The surface that this nanobody covered on a DUF1987 domain-containing protein from Pseudomonas had two kinds of chemistry. One part was formed by strands and loops in which small glycine and alanine residues lay among larger side chains. The other was a strongly acidic stretch running from a strand through a loop into a helix.

Target sequence: MDNFYIDATATSPEVDFRFDQHLLSIKGESYPENAAAFYAPIVQQLRGFLESCKEVRITTNIALAYFNSSSTKMLFSIFDALDRSAQAGNHIEVNWYHDEEDETIFEFGEELKADFTSIIFNDHPITT

Starting nanobody: QVQLVESGGGLVQAGGSLRLSCAASRRLSGLHAMAWFRQAPGKEREFVAKILIRYDFETYGDSVKGRFTISRDKGKNTVYLQMDSLKPEDTAVYYCAAIPRVGSRRDPELYHYWGQGTQVTVSS

Modelled complex:
Amino acid sequence: MDNFYIDATATSPEVDFRFDQHLLSIKGESYPENAAAFYAPIVQQLRGFLESCKEVRITTNIALAYFNSSSTKMLFSIFDALDRSAQAGNHIEVNWYHDEEDETIFEFGEELKADFTSIIFNDHPITT
Amino acid sequence: QVQLVESGGGLVQAGGSLRLSCAASRRLSGLHAMAWFRQAPGKEREFVAKILIRYDFETYGDSVKGRFTISRDKGKNTVYLQMDSLKPEDTAVYYCAAIPRVGSRRDPELYHYWGQGTQVTVSS
Repeated sequence: MDNFYIDATATSPEVDFRFDQHLLSIKGESYPENAAAFYAPIVQQLRGFLESCKEVRITTNIALAYFNSSSTKMLFSIFDALDRSAQAGNHIEVNWYHDEEDETIFEFGEELKADFTSIIFNDHPITT
Repeated sequence: QVQLVESGGGLVQAGGSLRLSCAASRRLSGLHAMAWFRQAPGKEREFVAKILIRYDFETYGDSVKGRFTISRDKGKNTVYLQMDSLKPEDTAVYYCAAIPRVGSRRDPELYHYWGQGTQVTVSS
């Protein structure tokens, strides 16, 4: 499966899925005008990759400085795919990065951690 | 209250380079983001580049990707826009803007602070 890349814009994050390295990344800010349209190919690529994975280790790095409510729905879909893959025997690690003073992003990460218990969720406050 | 002062604008030939500076009156660590916008005569204001201060993450407008670089000086309260391979279409007034870190702000496009702008003119 070919690696998948979307360059960041003012309103949408960089998506860098290095499937050949089992290294997934979503970075920037997320408030696209149509979140479903932006995230549909991303979720499709992610699911296709995860279906091909058997007992592998996958690292996902998420550093979103902001995301709107429609993006939160899409993040749940992404985490659901990751969690199902973990239930199927893969080692799924998620690194959740946020400004240490951003309680809203931290609290959303705690919600994801509570809802998706098969992944290994690591919180990363950015201190400097 | 943060004051922003742009400098480095001027006249340059197509294919040339310019470096814009935006000096902030306070530490950048008190900001969520700093950005460059531009406005050419008769056109709407256009996003050029943004840096997320705490995340050290840069984004660019489609028309400038690969030619412009936003950066900051960690020892100074200054953000830069390096503009390479300039085209006549880059002719505009360039504005620096910032979003504060402090407060319960949730709007990612609400720039509280704006500079007065610096003119960039690219001649053929």

All structures and outcomes described here were computed by a model, and binding was never measured. Residues are numbered sequentially along each chain, without an antibody numbering scheme.

At the start, the binder's CDR2 loop lay across the target's strands, while CDR3 reached the acidic stretch and the target's Tyr31 and Tyr66. Framework residues met the target loop from Asp7 to Ala10.

The first round tested R54S in CDR2, which made the nanobody more likely to bind, by the model. The arginine had rested against the target's Asp99 and Thr128, with a salt bridge to Glu100 and a hydrogen bond to the Thr127 backbone. Serine touched only Asp99, but formed a hydrogen bond to it. Elsewhere, the binder's His32 and Leu52 gained contact with target Ala65, and its Arg101 gained a hydrogen bond to Thr128. The shorter side chain may have let the neighbouring loops settle closer. R54S was carried forward.

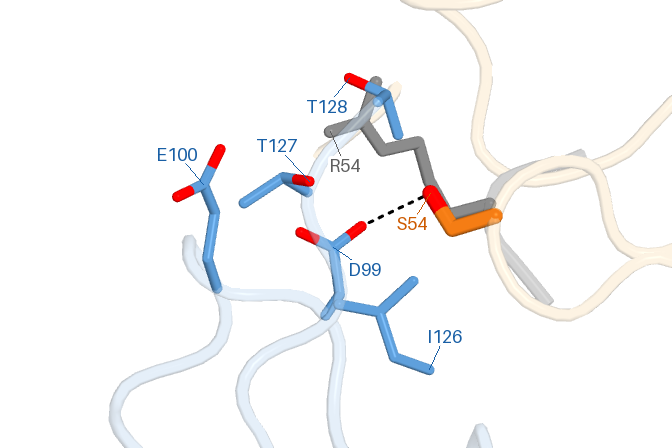
R54S, with the old side chain in gray, the new one in orange, and target residues including Asp99, Glu100 and Thr128 in blue. Throughout, dashed lines are the polar contacts of just the one model drawn; the text counts only contacts that most of the models share.

Next came L28I in CDR1, and the predicted likelihood of binding fell. Neither leucine nor isoleucine made a lasting contact with the target, so the contacts did not explain the loss. Leu28 stayed.

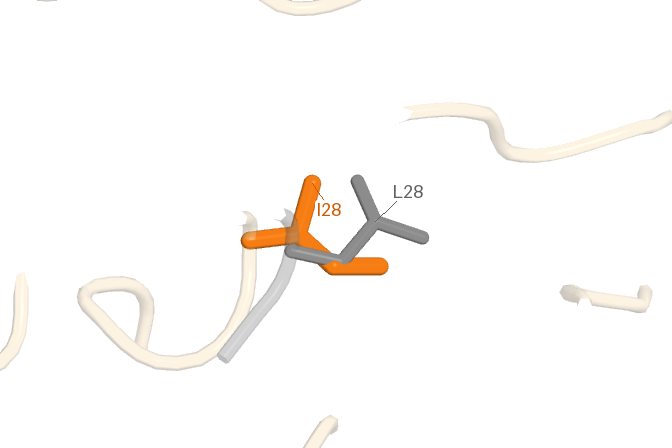
L28I, with no target residue near enough to be drawn.

With R101Y in CDR3, the model found binding far less likely. The binder's Arg101 had formed salt bridges with the target's Asp99 and Glu101, besides its hydrogen bond to Thr128. The variant could not be placed reliably on the target. Tyrosine can donate a hydrogen bond but has no positive charge, which probably made it a poor partner for two carboxylates.

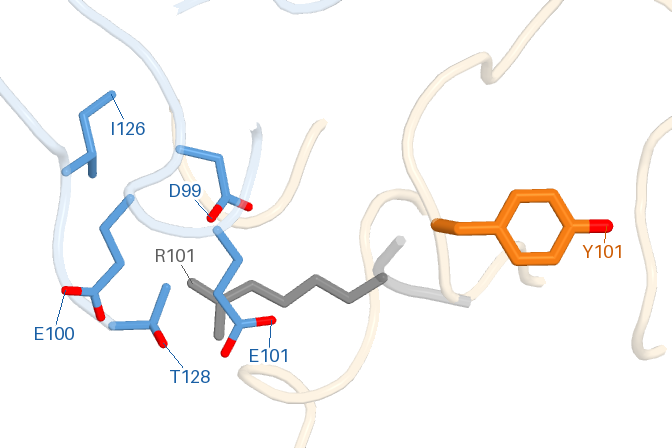
R101Y laid onto the earlier design's pose, near target Asp99, Glu101 and Thr128.

L52R, in CDR2, was far less likely to bind than the best design so far, according to the model. Leucine had lain against the target's Gly28, Glu29 and Ala65, whereas the arginine variant had no dependable arrangement. Although Glu29 offered an opposite charge, the space may have been too tight for a long side chain that is costly to remove from water.

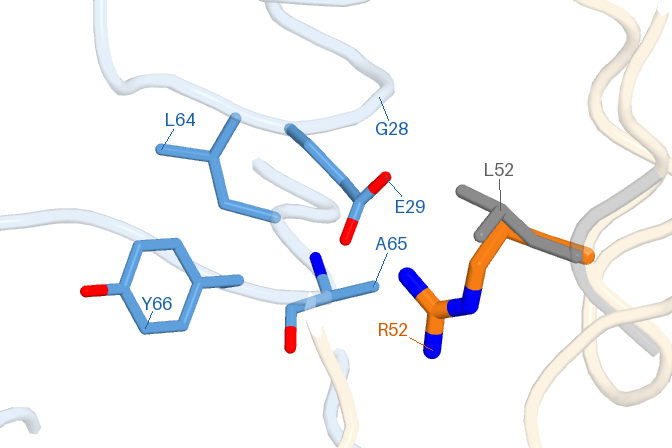
L52R superimposed on the earlier design's pose, beside target Gly28, Glu29 and Ala65.

The CDR3 mutation R105H sharply lowered the modelled likelihood of binding. Arg105 had made a salt bridge to the target's Asp102, and with histidine the geometry of the complex became uncertain. Histidine is shorter and mostly uncharged at neutral pH, so it presumably could not sustain that pairing.

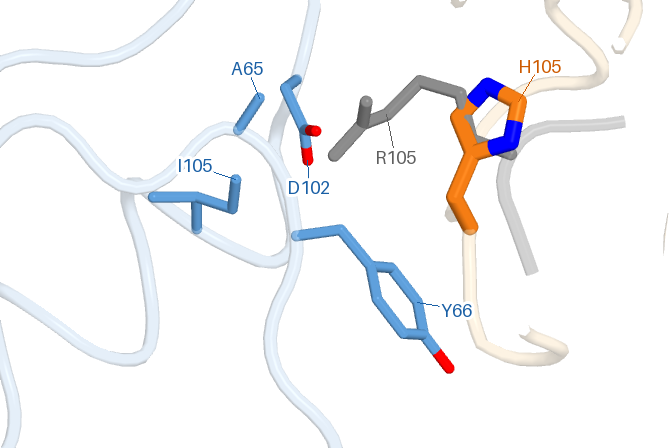
R105H with target Ala65, Tyr66, Asp102 and Ile105.

Another round tried F57R in CDR2, for which binding was predicted to be far less likely. The phenylalanine ring had covered the target's Ala8, Glu14, Lys27 and Gly28, and no trustworthy pose emerged for its replacement. Charged residues such as glutamate and lysine also have hydrocarbon stems, and a flat nonpolar ring may have suited this patch better than an added charge.

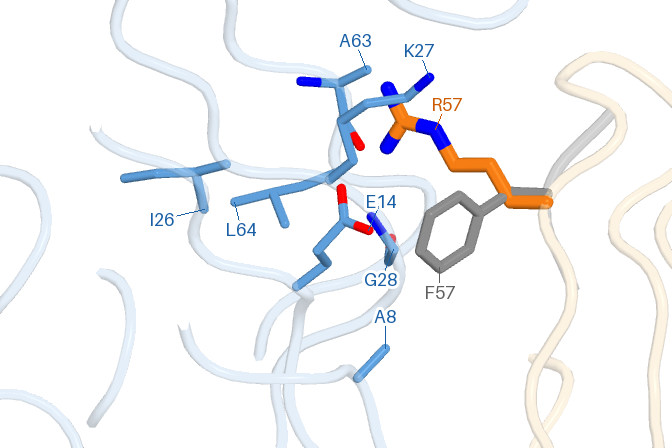
F57R laid onto the earlier design's pose, among target residues including Ala8, Glu14, Lys27 and Gly28.

V102R in CDR3 left the nanobody less likely to bind, by the model. Valine had only grazed the target's Glu101, and arginine found no consistent partner. Placing a positive charge near the acidic stretch was evidently not enough to create a salt bridge.

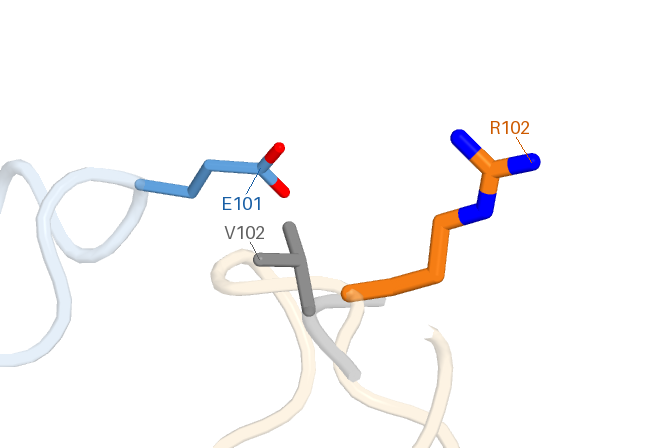
V102R beside target Glu101.

After S29N in CDR1, the computed chance of binding dropped. Both side chains merely brushed the target's Thr128, and the binder's Thr59 gained a contact with target Ala8, so the contacts offered no clear cause.

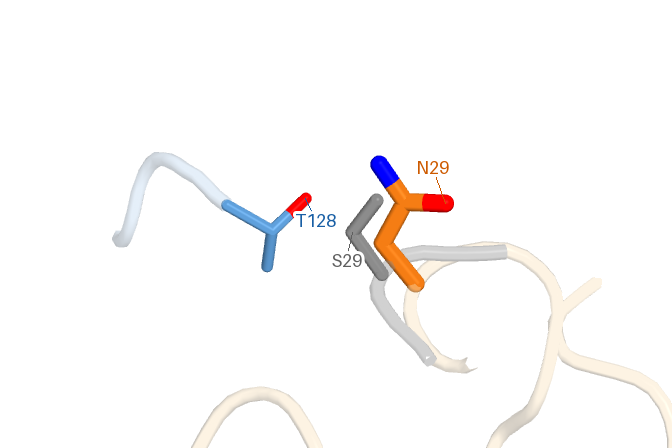
S29N beside target Thr128.

The CDR2 pair S54N/Y55D made predicted binding far less likely. Ser54 had been hydrogen-bonded to the target's Asp99, while Tyr55 had nestled among Ala63, Leu64, Ala65, His98, Asp99 and Ile126 and bonded to the Asp99 backbone. The model could not settle on a pose for the variant. Trading a broad ring for a negative charge beside Asp99 was a plausible cause, although this round did not separate the two mutations.

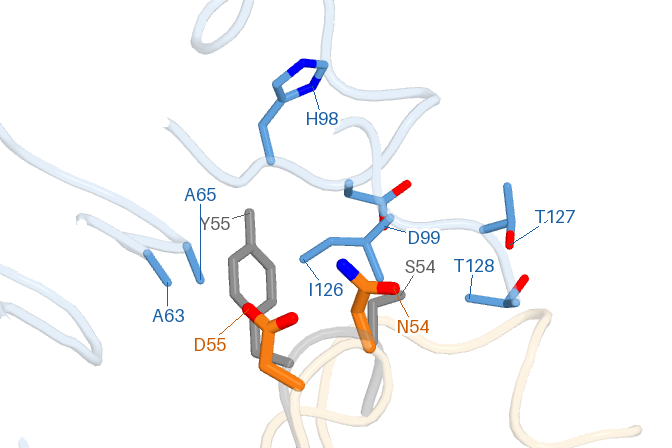
S54N/Y55D overlaid on the earlier design's pose, near target Ala63, Ala65, Asp99 and Ile126.

L52V/F57S also changed two CDR2 residues, and the model judged it far less likely to bind. Together, Leu52 and Phe57 had covered the surface around the target's Gly28, and the variant's placement was unreliable. Shrinking both probably removed too much nonpolar contact, though the share of each was unknown.

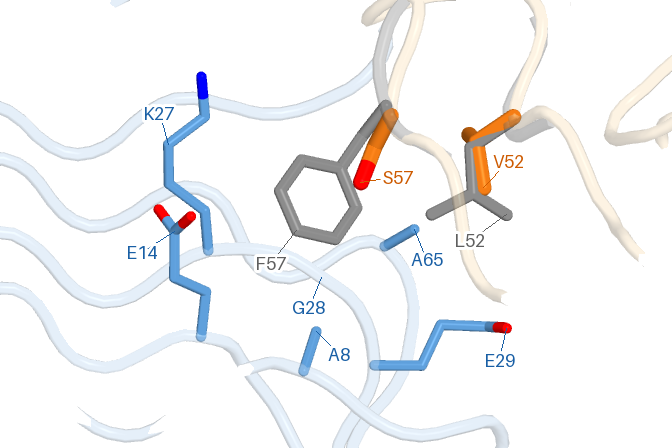
L52V/F57S laid onto the earlier design's pose, with target residues including Glu14, Gly28, Glu29 and Ala65.

The following round tested R101L, with a large fall in the predicted likelihood of binding. Leucine could not reproduce arginine's salt bridges to the target's Asp99 and Glu101, and no well-defined complex resulted. As with tyrosine, the missing charge was a likely reason. The best design so far still carried only R54S.

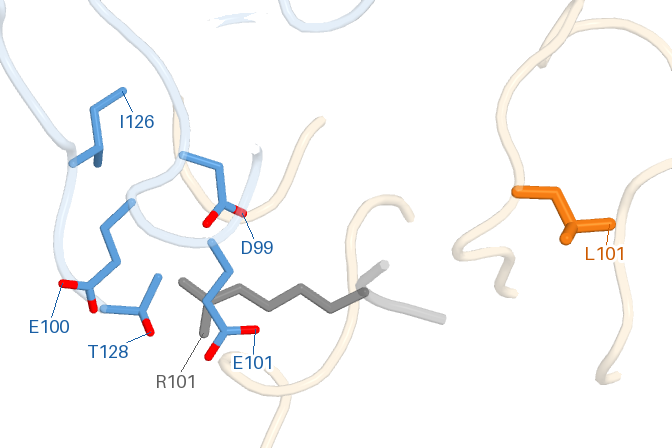
R101L superimposed on the earlier design's pose, near target Asp99, Glu101 and Thr128.

S54N/R106Y, spanning CDR2 and CDR3, was more likely to bind, by the model. In the best design so far, Arg106 had made only glancing contact with the target's Tyr66. The new tyrosine packed against that ring and formed a hydrogen bond to the target's Ala65 backbone. Asn54 gave up serine's bond to Asp99 and leaned on Thr128 instead. Meanwhile, the binder's Tyr55 lost contact with Ala63 and Leu64, and its Arg101 lost the hydrogen bond to Thr128. The new contacts may have outweighed these losses, but neither mutation was tested alone. Both were carried forward.

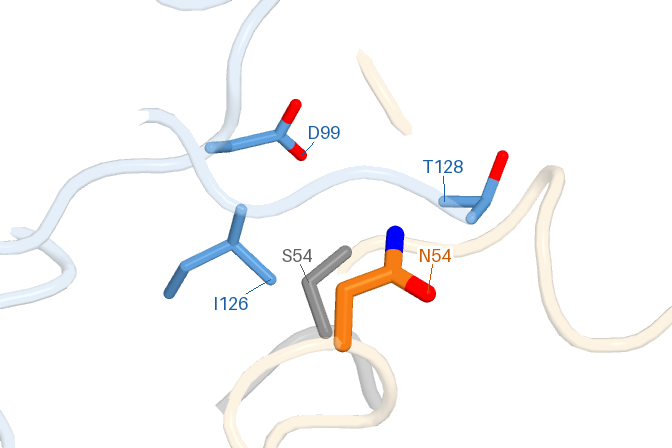
S54N with target Asp99, Ile126 and Thr128.

Y55L/Y106V replaced two tyrosines with aliphatic residues, and modelled binding became less likely. Leu55 touched the target's Gly28, Ala63 and Ala65 but no longer reached His98, Asp99 or Ile126, while Val106 still met target Tyr66. Both tyrosines' hydrogen bonds to the target backbone disappeared, as did the one from the binder's Lys65 to Ala8. Nonpolar contact alone seemed an incomplete substitute, although the loss could not be assigned to either position. The tyrosines were retained.

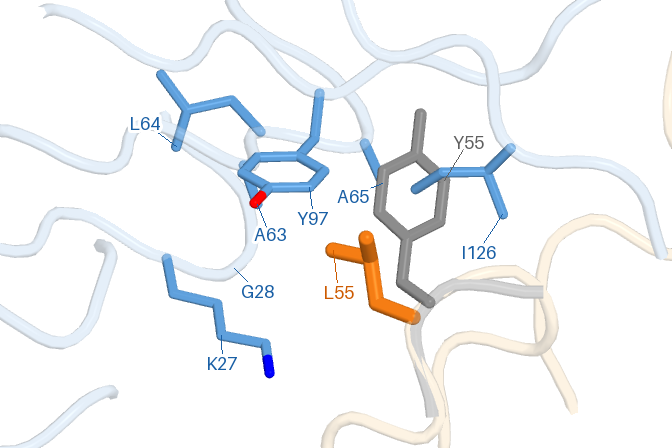
Y55L among target residues including Gly28, Ala63, Ala65 and Ile126.

G103K in CDR3 raised the predicted likelihood of binding. Glycine had skimmed the target's Glu101, Asp102 and Glu103, whereas the lysine's backbone formed a hydrogen bond with the backbone of target Glu103. The binder's Tyr55 also regained contact with Ala63. No new salt bridge appeared, so the benefit may have come from steadying a flexible loop, perhaps helped by general attraction to the acidic surface. G103K was kept.

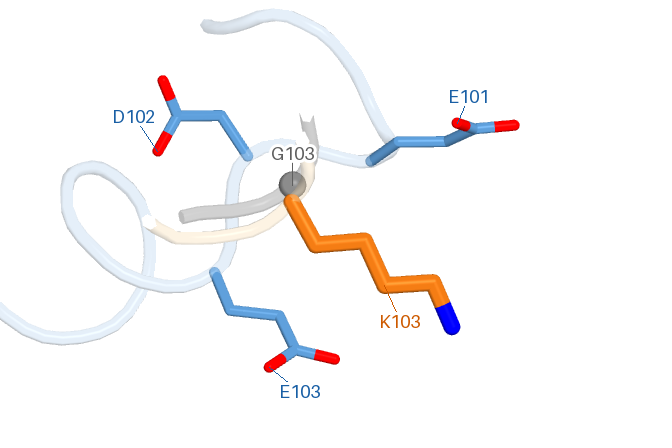
G103K beside target Glu101, Asp102 and Glu103.

R101L was then tried in this new background, where the model rated it far less likely to bind than the best design so far. Leucine touched the target's Asp99, but the salt bridges to Asp99 and Glu101 were gone. The backbone bond between binder Lys103 and target Glu103 vanished too, suggesting that Arg101 helped hold CDR3 in position. The arginine stayed.

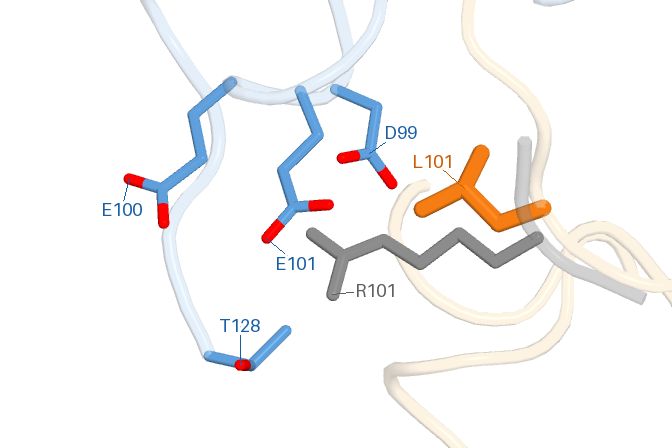
R101L with target Asp99, Glu100, Glu101 and Thr128.

The best design overall differed from the start by R54N/G103K/R106Y. By the model, it was far more likely to bind than the starting nanobody, and its interface was predicted with confidence.

Final nanobody: QVQLVESGGGLVQAGGSLRLSCAASRRLSGLHAMAWFRQAPGKEREFVAKILINYDFETYGDSVKGRFTISRDKGKNTVYLQMDSLKPEDTAVYYCAAIPRVKSRYDPELYHYWGQGTQVTVSS

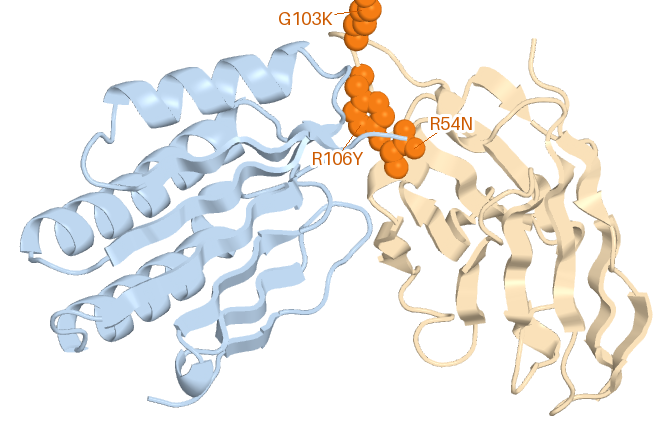
The final complex, with the target in pale blue, the binder in pale orange, and the side chains changed by R54N/G103K/R106Y as orange spheres.

Against this target, the predictions favored a binder that matched both parts of the surface. Over the strands and adjoining loops, they favored nonpolar Leu52 and Phe57, together with Tyr55, which combined broad packing with a hydrogen bond to the target backbone. Tyr106 offered similar chemistry, resting on the target's Tyr66 and, in the final complex, hydrogen-bonding to Glu29. Along the acidic stretch, they favored arginine at binder positions 101 and 105, lysine over glycine at 103, and a smaller, neutral polar residue at 54. The changes to avoid, by the model, were removing those arginines, putting charge into the CDR2 packing surface, and shrinking its large side chains in combination. Mutations at binder positions 28, 29 and 102, which made little or no contact with the target, also lowered the predicted chance of binding.